Student: The target is a glutaredoxin domain-containing protein from Gammaproteobacteria: MSIIRFILGRIILILNQLTLPKPVARTAEQQIQINQLTQQLSLYEMLACPYCVKVRREFFRLGLNITTVDVKKNPAEMDRLVQHGGKFQVPCLKIVAQDDTIWLYESEQIIQHVHALLET

The starting nanobody, numbered sequentially, is: QVQLQESGGGLVQPGGSLRLSCAASGRTSSPYVAGWFRQAPGKGREFVASILSPSDVTDYTDSVKGRFTISRDNAKNTMYLQMNNLKPEDTATYYCARGKTSFGRGGDEYVDHWGQGTQVTVSS

A model of the two together, with the target as the first chain:
């Protein structure tokens, strides 16, 4: 890891923390319902990846409690992403259901997916 | 497991429209990625459009954006591709596809199930 990449990553994380959007306000009952909608989702990511930050900011704005998986910290999960998702690329949303698992790549597609879930 | 059958192909003049259908049989439960690929003679299959079930998130290759619309009817287990303002370069065999990963990575490597194909010819 180059020193330049490390410094840029720290800057991204600091700016993200200082500029967090205001999340949607909900009652506790509404939040429990939202959490049920998202309980089978996992975001495969790297903490300082700009596209991952973009997705996490939208999740925060929407008040979503989605599990994150840092593939740099979890080599076994990095292997799972490549083997089942098909390529080493983050962000990727793992969507688990009764019969199957879907690996949805691309930050814009991931954001559209969670917006659609909230409209149901 | 899942079987896919395309229909709706044909010969059309430039500027015309066609609607392709892909009927699915077997297990049709969500979630899945479904979409369309096309293959012109002498070329590889290329991605055209996809839709995610159940959220209906769509994706399109750049050359068809604004002209093609993918949709699905869950009650009929059928996916559609509405193709408007057709051009000669859209001439190809169109295949419907199902998989478990976003198709927007290029190529057909991660498709689990293919249809048989339906021919679309755009010619004056």

All structures and binding effects discussed here are predictions, not measurements.

The first trial is S102A. Binder S102, in CDR3, hydrogen-bonds to the backbone of target W103 and Y105 and rests against Y105. Does the mutation reduce affinity?

Tutor: Yes, predicted affinity falls sharply, and no reliable bound arrangement emerges. Alanine lacks the hydroxyl that probably helps anchor this loop.

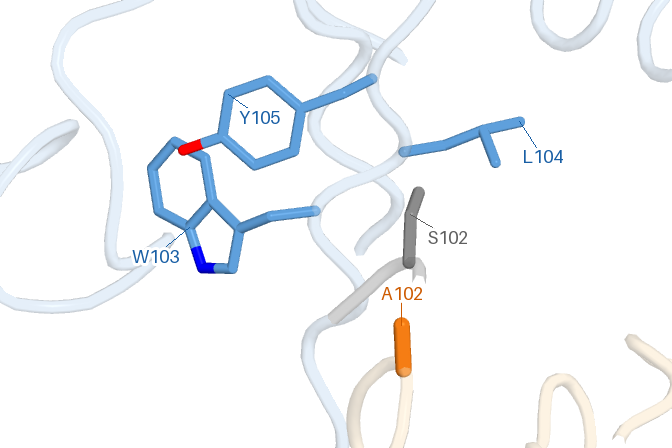
Binder S102A, old side chain gray and new orange, with target W103, L104 and Y105 in blue. Here and below, any dashes link polar atoms that lie close in one sampled model; the text follows the consensus of the predictions, so the two can differ.

Student: What does S102V, replacing that same serine, do to the interaction?

Tutor: It greatly loosens the modelled interaction, again leaving no dependable pose. Valine also lacks a hydroxyl, and its branching may crowd the target strand.

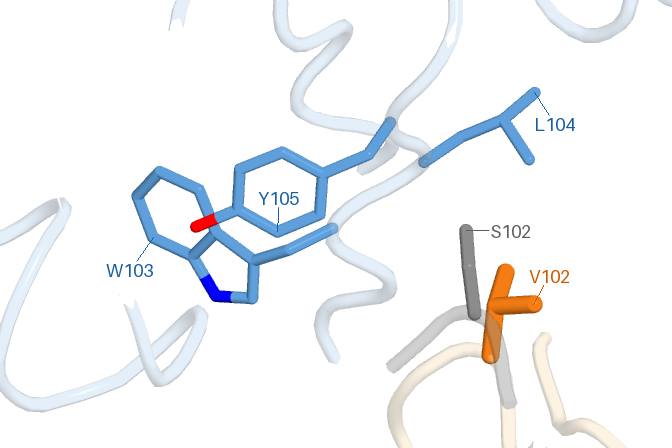
Binder S102V beside target W103, L104 and Y105.

Student: Binder R105, in CDR3, has no stable target contact. Does R105Q outperform the baseline?

Tutor: No, predicted binding is on par, so arginine stays. Binder P31 picks up contact with target D100, but glutamine finds no partner either, which may explain the tolerance.

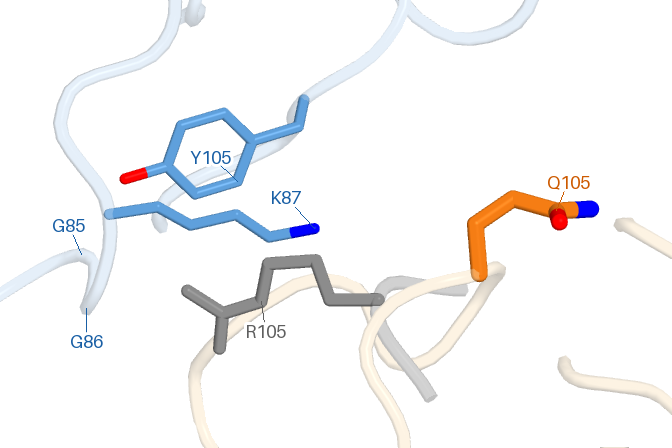
Binder R105Q with target G85, G86, K87 and Y105.

Student: Binder L52 touches target L104 and H113, while V57 touches target Q109, Q112 and H113. Binder K100 salt-bridges target D100 and contacts I102 and W103, and binder Y110 bonds to target G86. How does L52F+V57I+K100R+Y110D affect the favorability of binding?

Tutor: Computed favorability drops steeply, with no trustworthy complex. The simultaneous mutations conceal which is responsible.

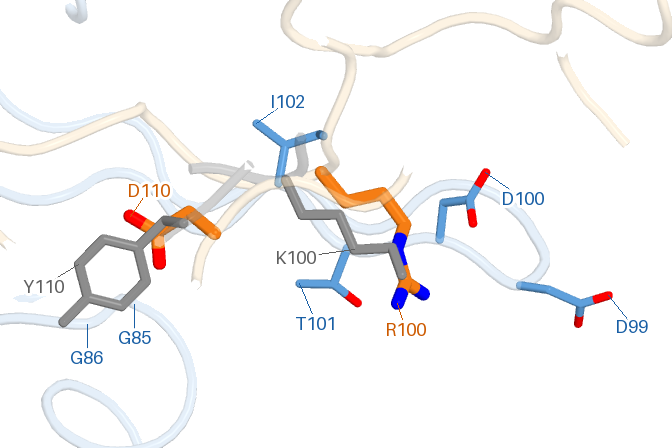
Binder K100R+Y110D with target G85, G86, D100 and I102.

Student: Any penalty from S29T+S55Y+T101Q+S102R? Binder S29 has no steady partner, S55 hydrogen-bonds to target H113, T101 contacts target G85 and Y105, and S102 holds the target strand.

Tutor: Yes, a large predicted penalty, and no convincing pose. Losing S102 could suffice, given the single mutations, but the others may contribute.

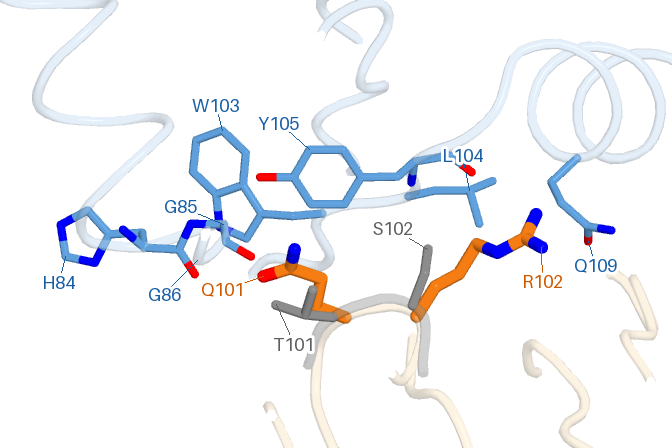
Binder T101Q+S102R overlaid on the earlier pose, with target G85, W103 and Y105.

Student: Is R27K+S29N+S55R+T101P a gain in affinity? Binder R27 and S29 lack stable contacts, while S55 meets target H113 and T101 meets target G85 and Y105.

Tutor: No, expected affinity is far lower, and the binder's placement becomes uncertain. Proline might distort CDR3, though this combination cannot establish that.

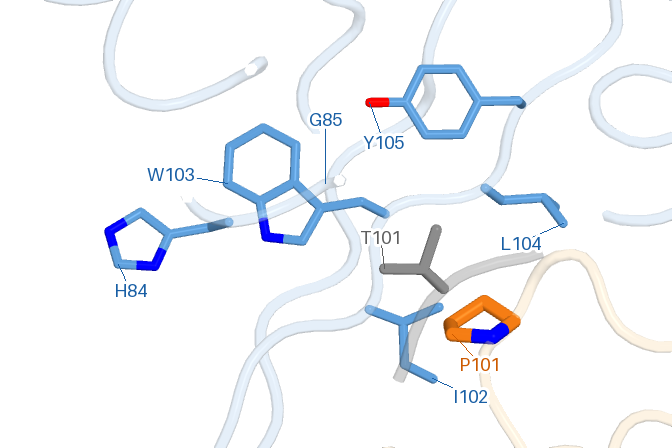
Binder T101P with target G85, W103 and Y105.

Student: Binder P31, in CDR1, lies against target A97 and I102. Does P31A reduce affinity?

Tutor: No, it raises predicted affinity and becomes the baseline. Alanine keeps the I102 contact, and binder S30 gains a backbone hydrogen bond to target D99. Removing proline's ring probably lets the loop settle more comfortably.

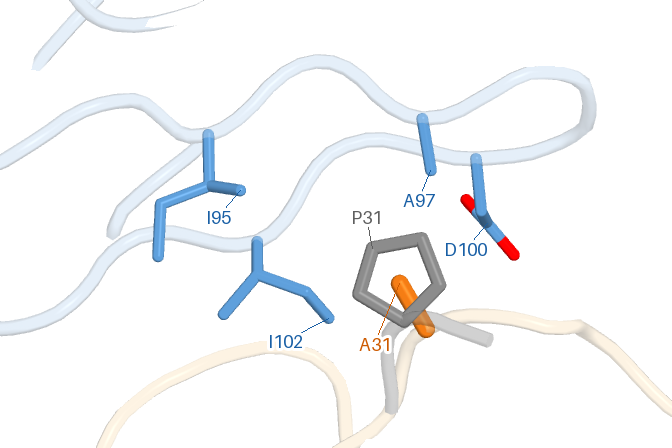
Binder P31A with target I95, A97, D100 and I102.

Student: Binder P54, in CDR2, makes no lasting contact. What does P54I do to the interaction?

Tutor: It tightens the modelled interaction and is carried forward. Isoleucine reaches target I95, I102 and H113, plausibly burying a largely hydrophobic patch that proline leaves unused.

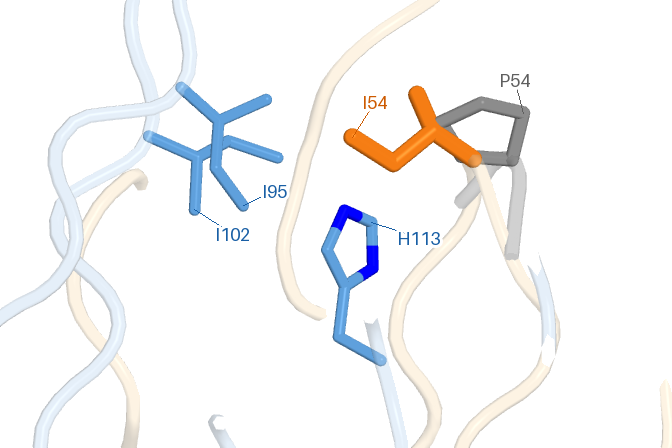
Binder P54I with target I95, I102 and H113.

Student: Binder S29 now grazes target D100. Does S29Y bind better than the baseline?

Tutor: No, they are predicted to bind similarly, so the baseline stands. Tyrosine leans on D100, and binder S30 adds contacts with target A97, Q98 and D100. Extra contacts need not bring a benefit.

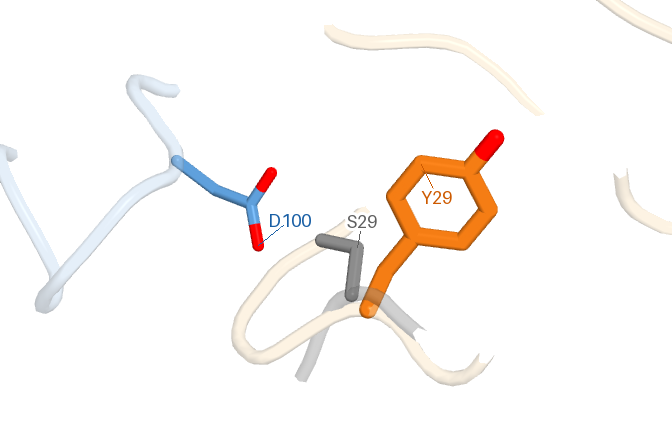
Binder S29Y beside target D100.

Student: How does S29Y+S55T+V57I+D59N affect the favorability of binding? Besides S29 near target D100, it replaces three CDR2 residues: S55 on target H113, V57 on target Q112 and H113, and D59 on target Q109.

Tutor: Computed favorability rises, and all four enter the baseline. T55 keeps the H113 hydrogen bond while reaching target A116 and L117, and I57 adds Q109. N59 still touches Q109, and Y29 meets D100. Since S29Y alone is neutral, a fuller fit against the target helix seems likely, though no single mutation can take credit.

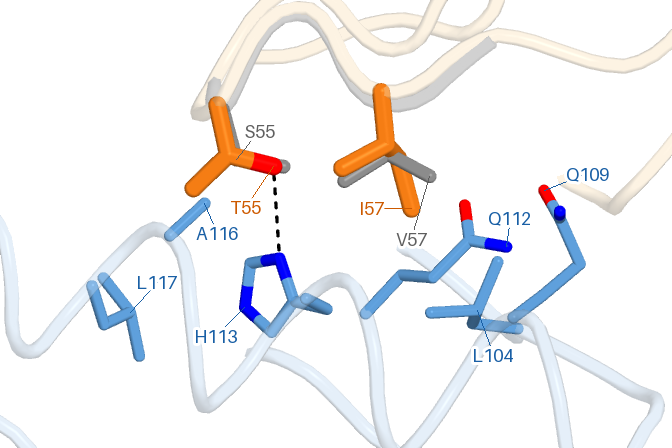
Binder S55T+V57I with target Q109, Q112, H113, A116 and L117.

Student: Binder A31 touches target I102 and makes a backbone hydrogen bond to target D100. Any penalty from A31R?

Tutor: Yes, a heavy one is predicted, with no reliable pose. Despite the nearby acidic residues, arginine is probably too bulky here.

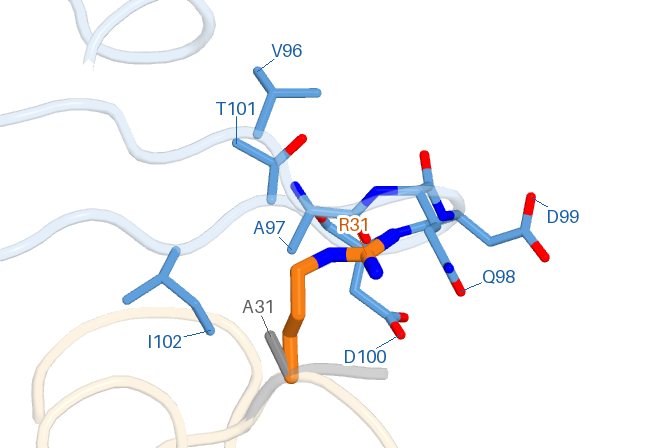
Binder A31R overlaid on the earlier pose, with target A97, D99, D100 and I102.

Student: Binder S102 still bonds to the backbone of target W103 and Y105. Is S102D a gain-of-affinity mutation?

Tutor: No, predicted affinity drops greatly. Aspartate contacts target L104 and still bonds to Y105, but the backbone pairing with W103 disappears. Binder T101 bonds to W103 instead, and binder T58 loses its bond to target Q109. Alongside alanine and valine, this suggests the site needs a small, neutral hydroxyl.

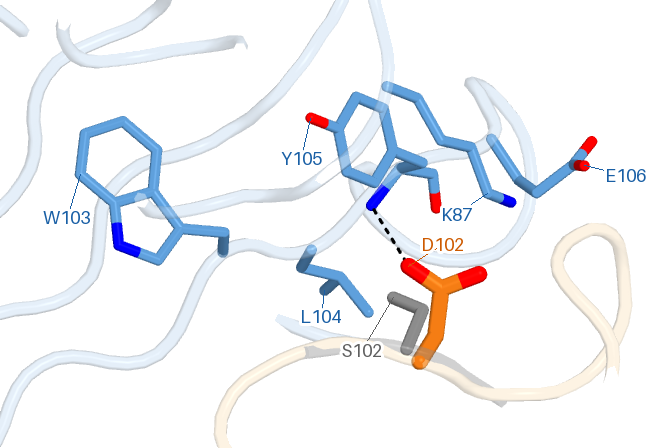
Binder S102D with target K87, W103, L104, Y105 and E106.

Student: Binder Y29 rests on target D100. Does reverting it with Y29S reduce affinity?

Tutor: No, expected affinity stays about level, and the baseline keeps tyrosine. Binder S29 and S30 both hydrogen-bond to target D99, perhaps offsetting the lost packing.

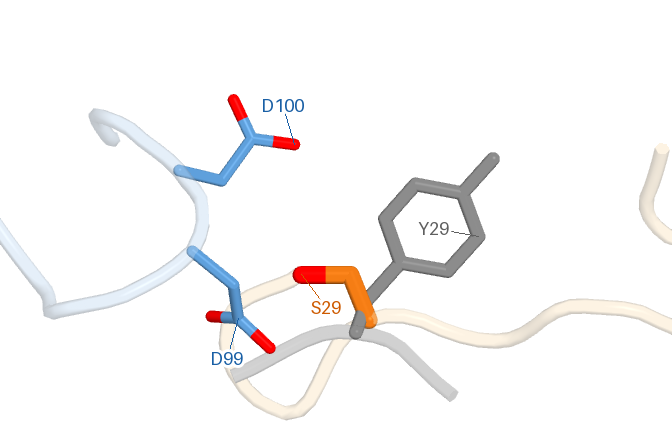
Binder Y29S with target D99 and D100.

Student: What does Y29L+S30G+L52M+Y110L do to the interaction? Binder Y29 touches target D100, S30 bonds to target A97 and D100, L52 touches target H113, and Y110 bonds to the backbone of target G86.

Tutor: It loosens the modelled interaction severely. L29 still meets D100, but G30 keeps only its backbone bond to D100. M52 moves to target I102 and L104, and L110 touches G86 without a hydrogen bond. The missing hydroxyls and CDR2 repacking could each contribute.

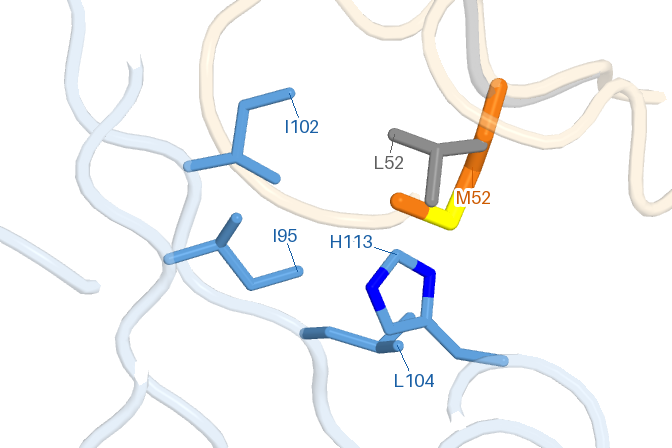
Binder L52M with target I95, I102, L104 and H113.

Student: Does Y29D, replacing the ring that lies against target D100, outperform the baseline?

Tutor: No, predicted binding is comparable, so tyrosine remains. Aspartate touches D100 despite their like charges, perhaps because water screens the repulsion.

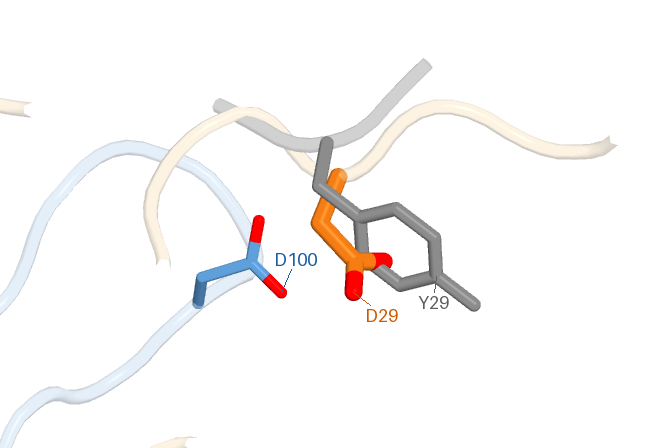
Binder Y29D beside target D100.

Student: Binder G99, in CDR3, only brushes target I102. How does G99R affect the favorability of binding?

Tutor: Computed favorability falls a long way. Arginine finds no stable partner, the binder shifts, and its T58 and N59 lose target Q109. Glycine's small size or flexibility may be needed to shape the loop.

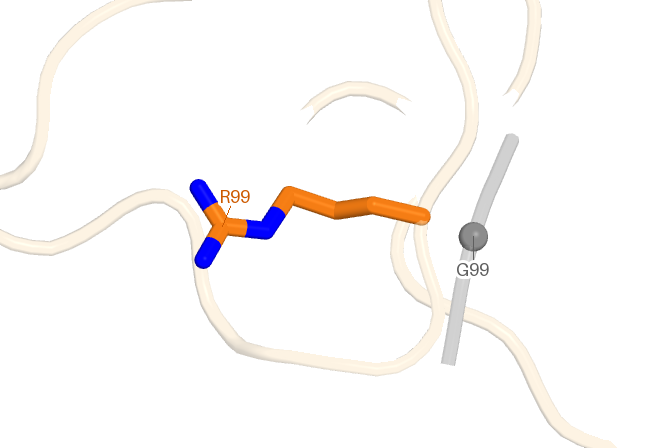
Binder G99R, with no target residue close enough to show.

Student: Binder T55 hydrogen-bonds to target H113 and sits against H113, A116 and L117. Any penalty from T55I?

Tutor: Yes, a large predicted penalty. Isoleucine touches the same residues but cannot make the hydrogen bond, and binder L52 and I54 also lose H113. Serine and threonine both supply a hydroxyl, which probably positions CDR2 on the helix.

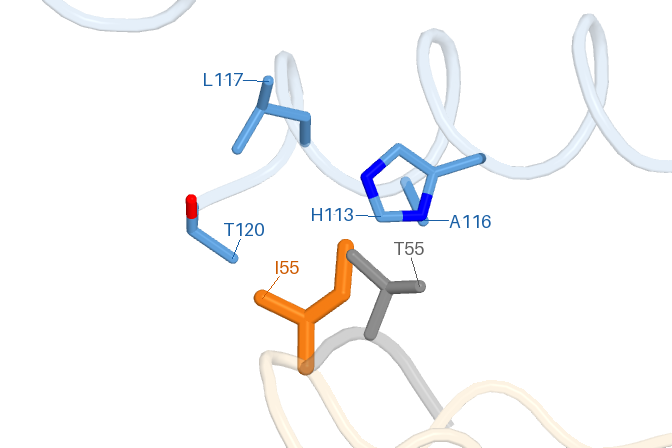
Binder T55I with target H113, A116, L117 and T120.

Student: Binder S30 hydrogen-bonds to target D100 and the backbone of target A97. Does S30W improve affinity?

Tutor: No, expected affinity is much lower, and no credible complex forms. Tryptophan removes the hydroxyl and probably crowds the target loop.

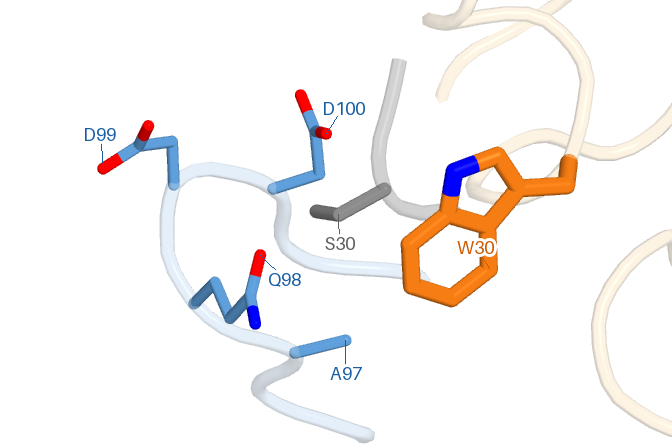
Binder S30W overlaid on the earlier pose, with target A97, Q98, D99 and D100.

Student: Which design is best overall?

Tutor: The one carrying S29Y+P31A+P54I+S55T+V57I+D59N, predicted to bind far better than the start, with a confidently modelled interface: QVQLQESGGGLVQPGGSLRLSCAASGRTYSAYVAGWFRQAPGKGREFVASILSITDITNYTDSVKGRFTISRDNAKNTMYLQMNNLKPEDTATYYCARGKTSFGRGGDEYVDHWGQGTQVTVSS

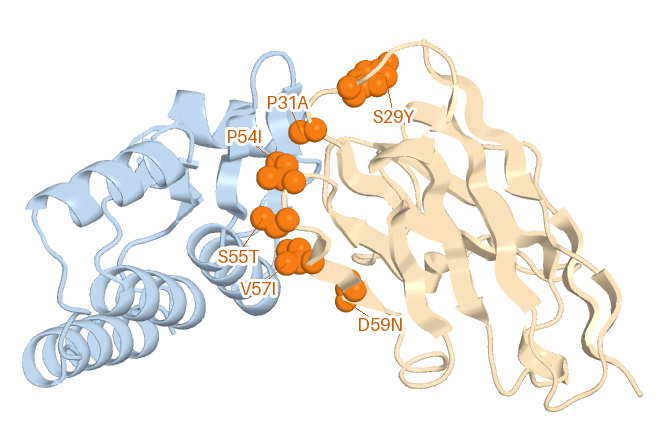
The final complex, target pale blue and binder pale orange, with side chains that differ from the start as orange spheres.

Student: What does this target want from a binder?

Tutor: The predictions favor a grip from all three loops. In CDR3, keep serine at 102 against the backbone of target W103 and Y105, and glycine at 99. Binder K100 supplies a salt bridge to target D100, T101 fits against target G85 and Y105, and Y110 bonds to target G86, though these three are only mutated in combinations.

In CDR2, they favor a hydrophobic side chain at 54, reaching target I95, and a small hydroxyl-bearing one at 55, bonding to target H113. Binder I57 and N59 suit the same helix, at least as a group with T55.

In CDR1, they favor small residues, serine at 30 and alanine at 31, beside the target's acidic loop, while position 29 tolerates varied chemistry. Avoid bulk at binder positions 30, 31 and 99, and avoid removing the hydroxyls at 55 and 102.